# Nanobody substitutions against coenzyme PQQ synthesis protein D

The target is coenzyme PQQ synthesis protein D (PqqD) from Synechococcales.

Target sequence: MSFQRLMTSSTKRFKQHHHAVCTELDGEVALFQSKTCDYLVLNETGSAIWKVLKAQPTLPEICKHLQDEYEVAPDECKLSVEAWLEAALEKNVIVVVDD

Starting nanobody (VHH), numbered sequentially along the chain: QVQLVESGGGLVQPGGSLRLSCAASGSQDRILEIGWYRQAPGEQRESVASMITLDMLYYADSVKGRFTISRDNAKNTVALQMNSLKPEDTAVYYCHARQLVEEETVDYWGQGTQVTVSS

Here is the predicted structure of the unmutated complex.
Amino acid sequence: MSFQRLMTSSTKRFKQHHHAVCTELDGEVALFQSKTCDYLVLNETGSAIWKVLKAQPTLPEICKHLQDEYEVAPDECKLSVEAWLEAALEKNVIVVVDD
Amino acid sequence: QVQLVESGGGLVQPGGSLRLSCAASGSQDRILEIGWYRQAPGEQRESVASMITLDMLYYADSVKGRFTISRDNAKNTVALQMNSLKPEDTAVYYCHARQLVEEETVDYWGQGTQVTVSS
Repeated sequence: MSFQRLMTSSTKRFKQHHHAVCTELDGEVALFQSKTCDYLVLNETGSAIWKVLKAQPTLPEICKHLQDEYEVAPDECKLSVEAWLEAALEKNVIVVVDD
Repeated sequence: QVQLVESGGGLVQPGGSLRLSCAASGSQDRILEIGWYRQAPGEQRESVASMITLDMLYYADSVKGRFTISRDNAKNTVALQMNSLKPEDTAVYYCHARQLVEEETVDYWGQGTQVTVSS
């Protein structure tokens, strides 16, 4: 399936799934999806994205946050964040905000 | 194009350990995900563990706490350390990678390595 759907949907907002339980494990954030029992471990950058999701940001807003905190080229940031969001949607730990 | 070669499968007793390795070669820029799937006879292929961009690690519930996915950048390999193995872990294990090529994702699969847990 084409990767382009997320790249062209700059106005969609994302939020944490209410069934995704968050905990810290040895300095890493772990997510447990209580319905699917899937388990994810996030590094520092993924944890930063996770926390920003409380503000229900768009993809550009997430990328701006990461670029402000890290030395990342804009194209690399967008690509990495898109893949992260796609995987997080697939694992049911985030959802698109209804509008 | 990406080529994936698995190694490390075999026969082991319950409670034992195995370490699978996946060597990736070819054009590897923009690998979005690399990891392990398994398929037991008569069952659907299922995701076991994956390393996703920004080092997000995924583990299936059935293996969490027992399996660990890791990367060896010096050898350009991804490993699956399997501890506390159970008979239900018996399956063919496949390395899988997803790469972004010209705005499209492409999936690659290894040929598989057999893991048998039996006493």

All structures and effects on binding described here are computed, and none has been tested by experiment.

## Y58M and Y59A

Combining Y58M and Y59A in CDR2 gives a far poorer predicted binder than the starting design, which remains the parent. In the parent, Y58 hydrogen-bonds to target D38 and rests against D38 and K91. Y59 lies against target Y39, and their backbones share a hydrogen bond. The variant cannot be placed reliably on the target, so its contacts are unknown. Losing two aromatic rings may explain the result, but their effects cannot be separated here.

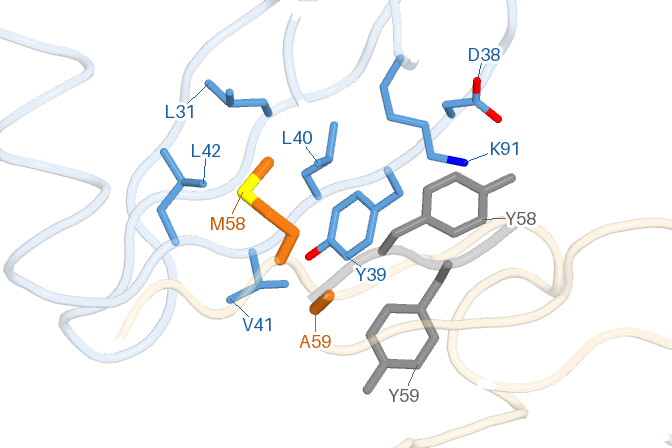
Y58M and Y59A near target D38, Y39 and K91, with the variant laid onto the parent's pose (old side chains gray, new ones orange, target residues blue). Only one of the repeated predictions is pictured each time, with dashes for its possible hydrogen bonds; the description keeps to bonds found in a majority of the models.

## Y58S

Y58S is predicted to diminish binding and is not kept. Again, no dependable binding pose emerges. Serine retains a hydroxyl but is probably too short to reproduce the tyrosine's hydrogen bond to target D38 or its packing against K91. This single substitution suggests that Y58 matters in its own right.

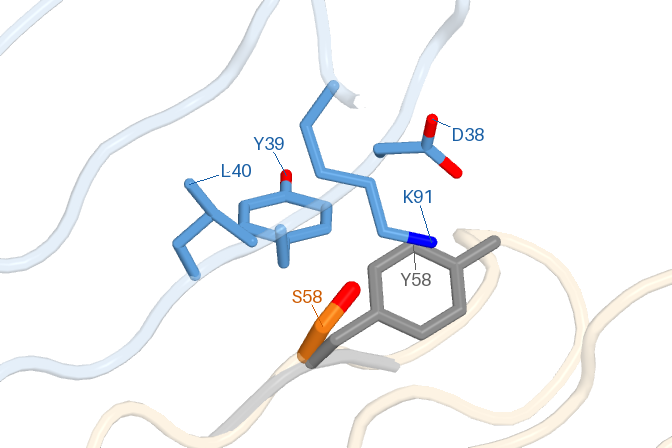
Y58S with target D38, Y39, L40 and K91.

## E33R

With E33R in CDR1, predicted affinity increases, and the variant becomes the parent. The original glutamate sits close to another negative charge, target E90. Arginine instead forms salt bridges with target E86 and E90 and packs against A87, so the likely benefit is a repulsion turned into an attraction. Elsewhere, binder R98 pairs with target E86 and binder I52 reaches target A83, while binder L54 loses touch with target T45.

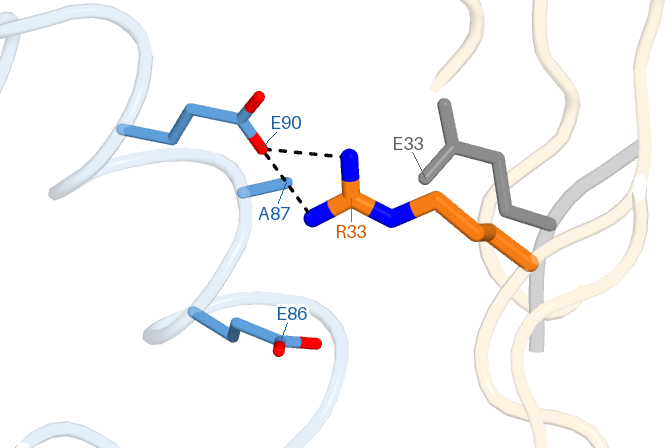
E33R with target E86, A87 and E90.

## L32T and Y59F

The variant carrying L32T in CDR1 and Y59F in CDR2 is expected to be a stronger binder, and both substitutions carry forward. L32 touches target L79 and A83, whereas the smaller threonine touches only A83. F59 keeps the backbone hydrogen bond to target Y39 and adds packing that Y59 lacks in this parent. Binder T53 replaces I52 against target A83, and binder L54 regains target T45. A subtly better fit is plausible, but neither substitution can be credited alone.

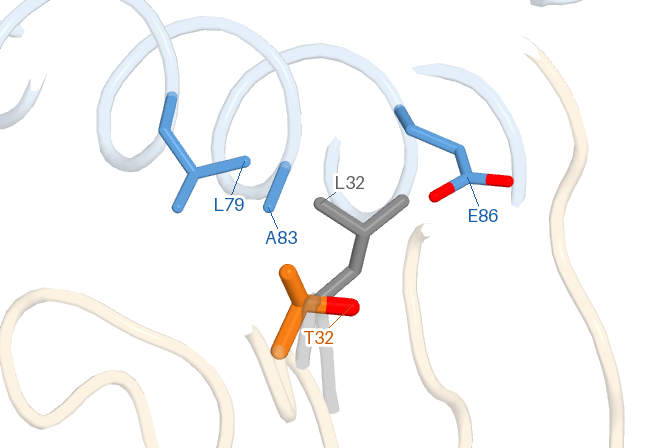
L32T with target L79, A83 and E86.

## T32I and F59L

Predicted affinity decreases sharply with T32I and F59L, so the parent stands. I32 adds target L79 to its contact with A83. L59 keeps the backbone hydrogen bond to target Y39 but no longer packs against it. Although binder I52 reaches target A83, T53 loses its packing on S80 and A83 and its hydrogen bond to the S80 backbone. The larger residue at 32 may unsettle T53, the missing ring at 59 may weaken the strand contact, or both.

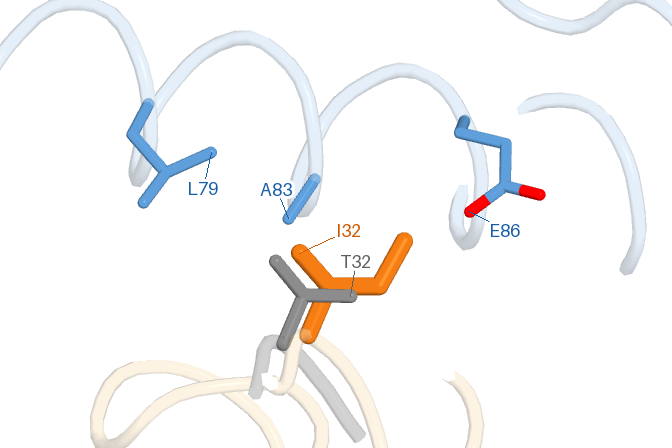
T32I with target L79, A83 and E86.

## I52W and F59P

Together, I52W and F59P in CDR2 score far below the parent and are dropped. In the parent, I52 rests on target A87 and F59 pairs with target Y39. The variant's placement is too uncertain to read contacts from. Tryptophan may be too bulky beside the target helix, while proline lacks an amide hydrogen and tends to disrupt strand pairing. Either could account for the loss.

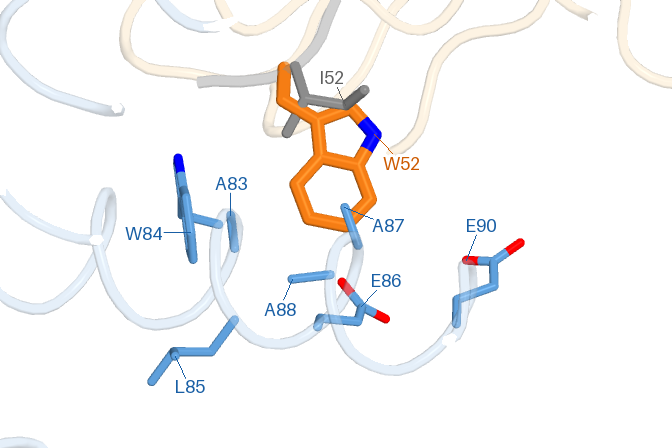
I52W near target A83, W84 and A87, with the variant laid onto the parent's pose.

## E103D

E103D in CDR3 leaves predicted affinity about the same, and the parent is retained. E103 makes a hydrogen bond involving the backbone with Q4, near the target's N terminus. The shorter aspartate keeps the negative charge but only grazes Q4, which suggests that this bond contributes little.

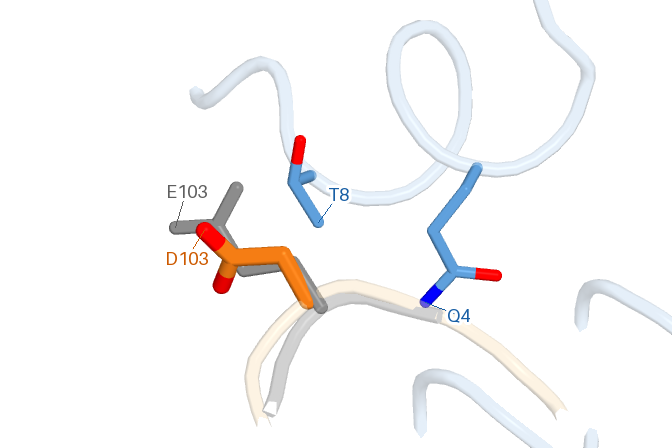
E103D with target Q4 and T8.

## R33A

R33A is expected to be a much weaker binder and is set aside. The arginine's salt bridges with target E86 and E90 and its packing against A87 all disappear, and alanine makes no lasting contact in their place. The result implies that arginine contributes an attraction of its own, beyond removing the original glutamate's repulsion.

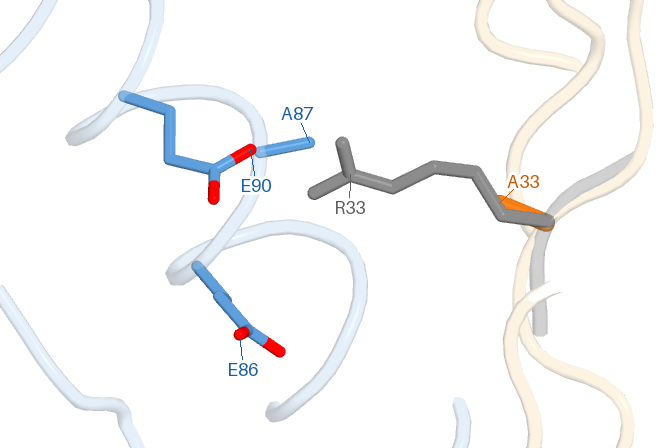
R33A with target E86, A87 and E90.

## R30Q and F59G

Pairing R30Q in CDR1 with F59G yields a poorer predicted binder, leaving the parent unchanged. Q30 rests on target L79 as arginine does. G59 preserves the backbone hydrogen bond to target Y39 but has no side chain to pack with. Binder D61 gains a backbone hydrogen bond with target D38, and binder I52 replaces T53 against target A83. The lost ring and glycine's flexibility are plausible causes, though R30Q may contribute.

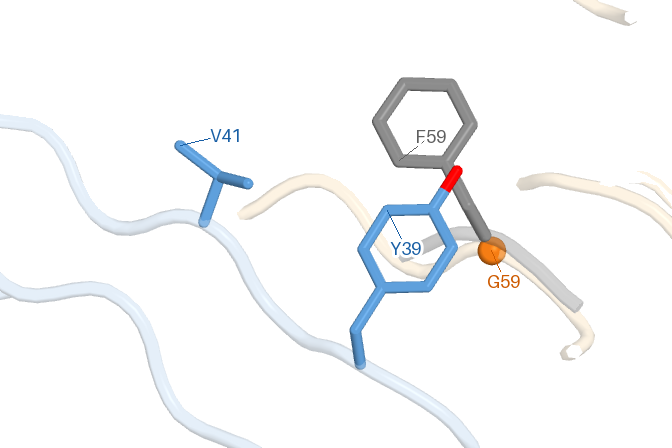
F59G with target Y39 and V41.

## R30I

R30I scores about level with the parent and is not adopted. Isoleucine packs against target L79, just as arginine and glutamine do. This contact appears to need only some side-chain carbon to lie against the leucine, with little role for a positive charge.

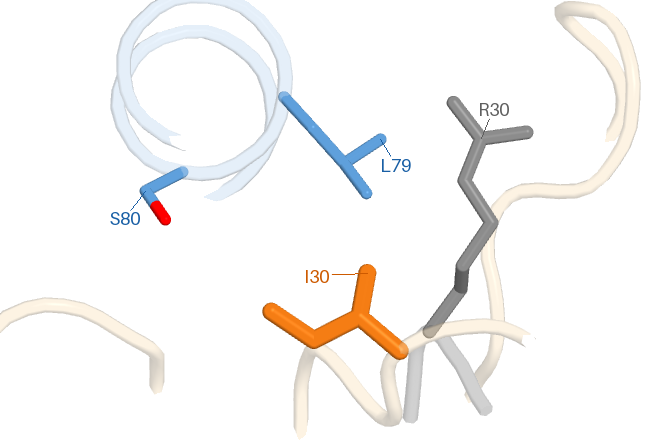
R30I with target L79 and S80.

## M56W

M56W in CDR2 is predicted to diminish binding greatly, and the methionine stays. M56 sits among target L40 and L42 on a strand and W84 and A87 on a helix. With tryptophan, no trustworthy pose is found. A slender, flexible side chain probably suits this hydrophobic pocket, where a rigid double ring would struggle to fit.

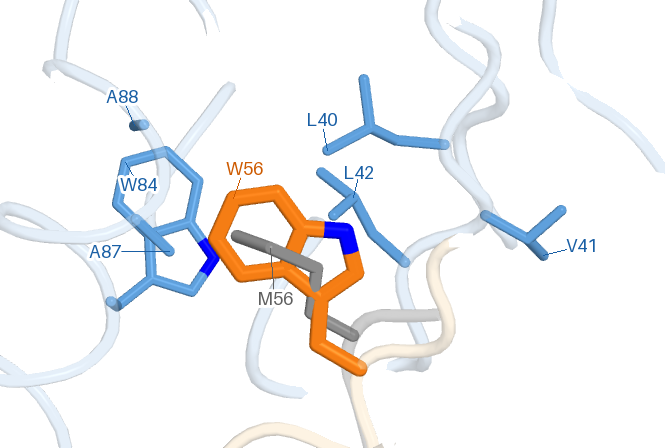
M56W with target L40, L42, W84 and A87.

## E103M

Predicted affinity decreases with E103M, which is not carried forward. Methionine gives up the hydrogen bond to target Q4 and packs against target M7. Since E103D largely loses Q4 without penalty, these contacts do not explain the drop. An acidic or polar side chain may simply suit this part of the binder's loop better.

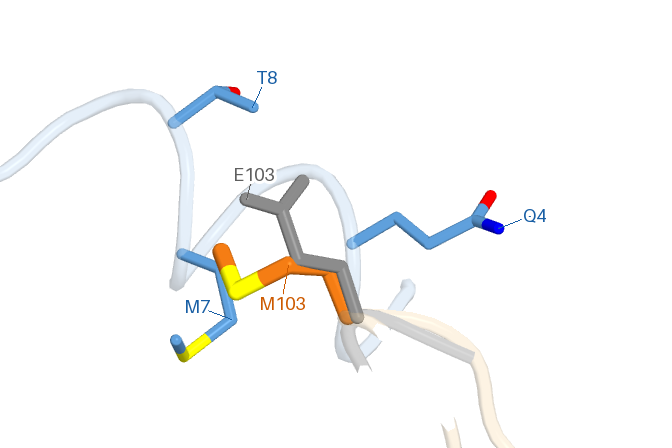
E103M with target Q4, M7 and T8.

## R33F

The R33F variant scores far below the parent and is discarded. Phenylalanine finds no persistent partner where arginine engages target E86, A87 and E90, and binder R98 also loses its salt bridge with E86. With both a small and a large nonpolar residue faring badly, positive charge looks more important than bulk at this acidic patch.

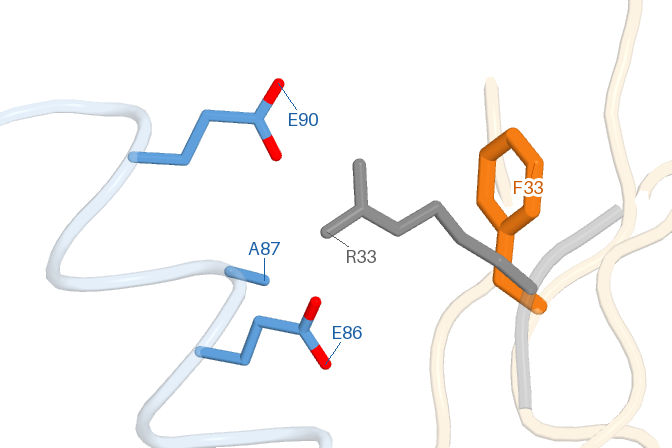
R33F with target E86, A87 and E90.

## L54N and R98Y

L54N in CDR2 with R98Y in CDR3 makes a far poorer predicted binder, so neither is kept. N54 retains a backbone hydrogen bond with target N43 but loses the leucine's packing against T45, S80 and W84. Y98 has no stable contact to replace the salt bridge with target E86. The binder shifts, T53 losing contacts with target S80 and A83, and D55 its packing on target N43. Hydrophobic contact and charge pairing are lost together, and either may be responsible.

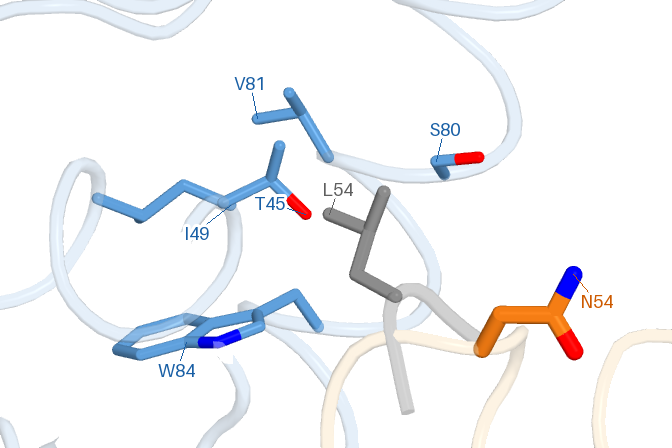
L54N with target T45, I49, S80, V81 and W84.

## D55G

D55G in CDR2 is predicted to boost binding, and this variant is the new parent. The aspartate hydrogen-bonds to and packs against target N43, whereas glycine bonds to N43 backbone to backbone. Neighboring binder L54 gains packing against target I49 and backbone hydrogen bonds with G46 and W84. Binder T53 gives up its hydrogen bond to target S80 and its contact with A83. Glycine's small size and backbone freedom probably let the loop seat L54 more closely.

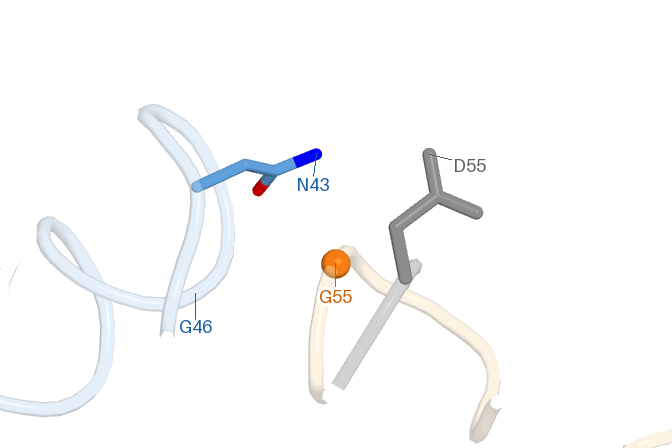
D55G with target N43 and G46.

## R33E and F59Y

Restoring two starting residues with R33E and F59Y is expected to give a weaker binder, and the parent holds. E33 loses the arginine's salt bridge with target E90 and its packing on A87, and again puts like charges together. Y59 makes the same contacts with target Y39 as phenylalanine. Binder R98 picks up target E90 and D61 gains a backbone hydrogen bond with target D38, while binder M56 loses target A87. Given the earlier result for E33R alone, the charge reversal is the likelier cause.

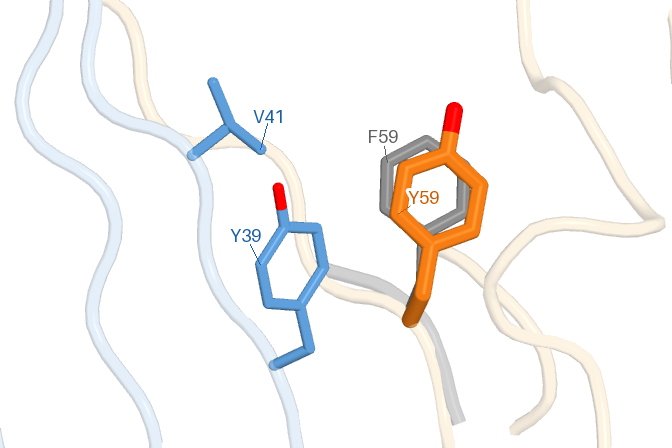
F59Y with target Y39 and V41.

## G55D and F59Y

The combination of G55D and F59Y scores below the parent and is not retained. D55 keeps the backbone pairing with target N43 and adds further hydrogen bonding and packing there, while Y59 still engages target Y39. Binder T32 and I52 reach target L79 and A83, respectively. However, binder L54 loses its backbone hydrogen bond with target W84, and M56 loses target A88. This fits the idea that aspartate hinders the seating of its hydrophobic neighbors, although F59Y is not isolated.

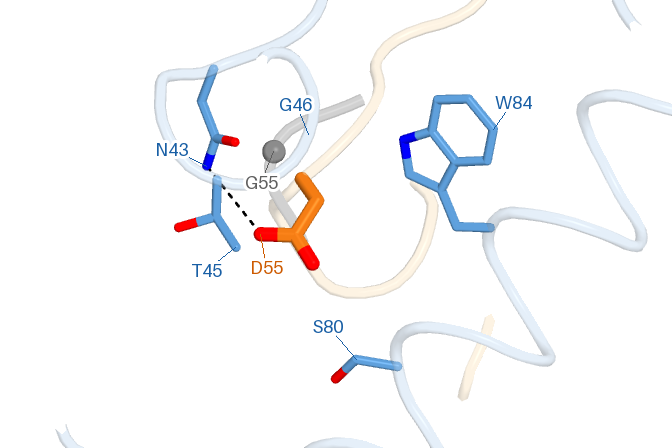
G55D with target N43, T45, G46, S80 and W84.

## I52V

Predicted affinity is essentially unchanged by I52V, and the parent keeps its isoleucine. Valine is one carbon smaller and still packs against target A87. A compact, branched hydrophobic side chain seems sufficient here.

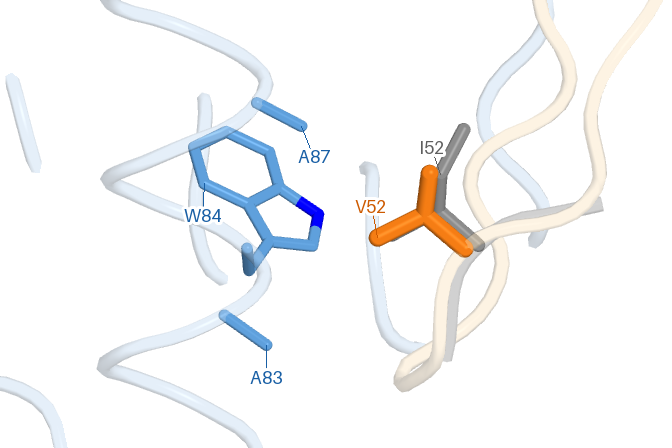
I52V with target A83, W84 and A87.

## L54F and G55N

With L54F and G55N, the variant is a comparable predicted binder and does not replace the parent. F54 packs only against target S80 and makes a backbone hydrogen bond with N43, giving up the leucine's contacts with T45, G46, I49, V81 and W84. N55 keeps the backbone pairing with target N43, packs against G46 and hydrogen-bonds to S80. Binder T53 also bonds to target S80, T32 and I52 reach target L79 and A83, and M56 loses target A88. The new contacts may offset the lost ones, suggesting that the loop has another workable arrangement.

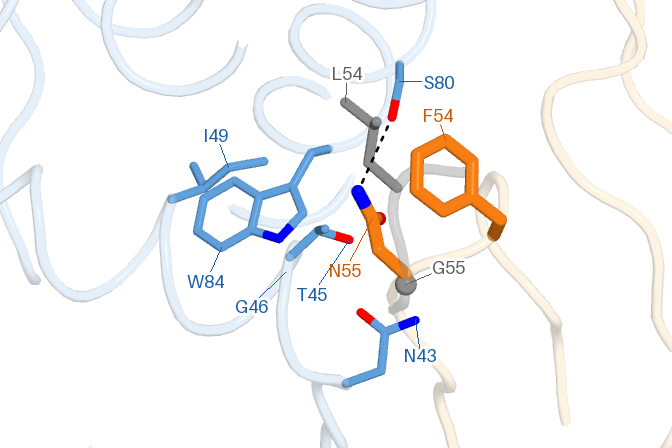
L54F and G55N near target N43, G46, S80 and W84, with the parent laid onto the variant's pose.

## The resulting design

The best design overall carries L32T, E33R, D55G and Y59F. It is expected to be a much stronger binder than the starting nanobody, and its interface is modeled with confidence.

Final sequence: QVQLVESGGGLVQPGGSLRLSCAASGSQDRITRIGWYRQAPGEQRESVASMITLGMLYFADSVKGRFTISRDNAKNTVALQMNSLKPEDTAVYYCHARQLVEEETVDYWGQGTQVTVSS

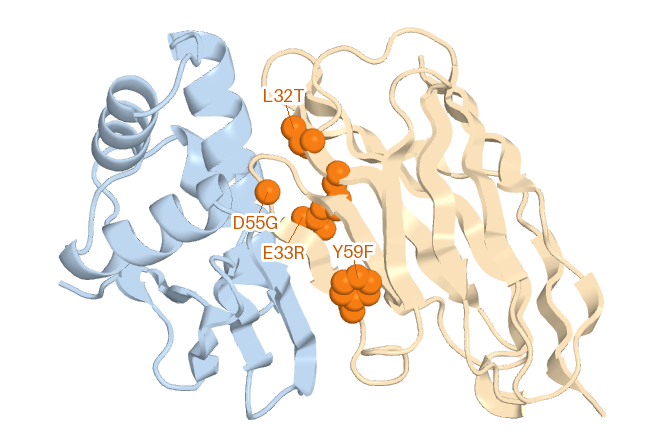
The whole final complex, with the target pale blue, the binder pale orange and the side chains that differ from the start as orange spheres.

## What the predictions favor against PqqD

CDR2 carries most of the modeled interface. The backbones of binder L57 and F59 pair with target V41 and Y39, while framework residues D61 and K64 rest on target C37 and Y39. The predictions favor tyrosine at binder position 58, against target D38 and K91. They also lean toward an aromatic ring at 59, although that position is only ever changed alongside another.

Between the target's strand and helices, the favored arrangement puts a flexible methionine at binder position 56, among target L40, L42, W84, A87 and A88. Leucine at 54 lies against target T45, I49, S80, V81 and W84, apparently helped by glycine at 55. Phenylalanine at 54 with asparagine at 55 does about as well.

The acidic patch at target E86 and E90 favors positive charge, most clearly arginine at binder position 33, with R98 supplying another salt bridge. The nearby contacts with target L79, A83 and A87 accept modest side chains: arginine or isoleucine at binder position 30, threonine at 32, and isoleucine or valine at 52. At 103, glutamate and aspartate are both preferred to methionine.

The predictions argue against acidic or nonpolar residues at binder position 33, aspartate at 55, tryptophan at 56 and serine at 58. With less certainty, because the evidence comes from paired substitutions, they also disfavor tryptophan at 52, asparagine at 54, nonaromatic residues at 59 and the loss of arginine at 98.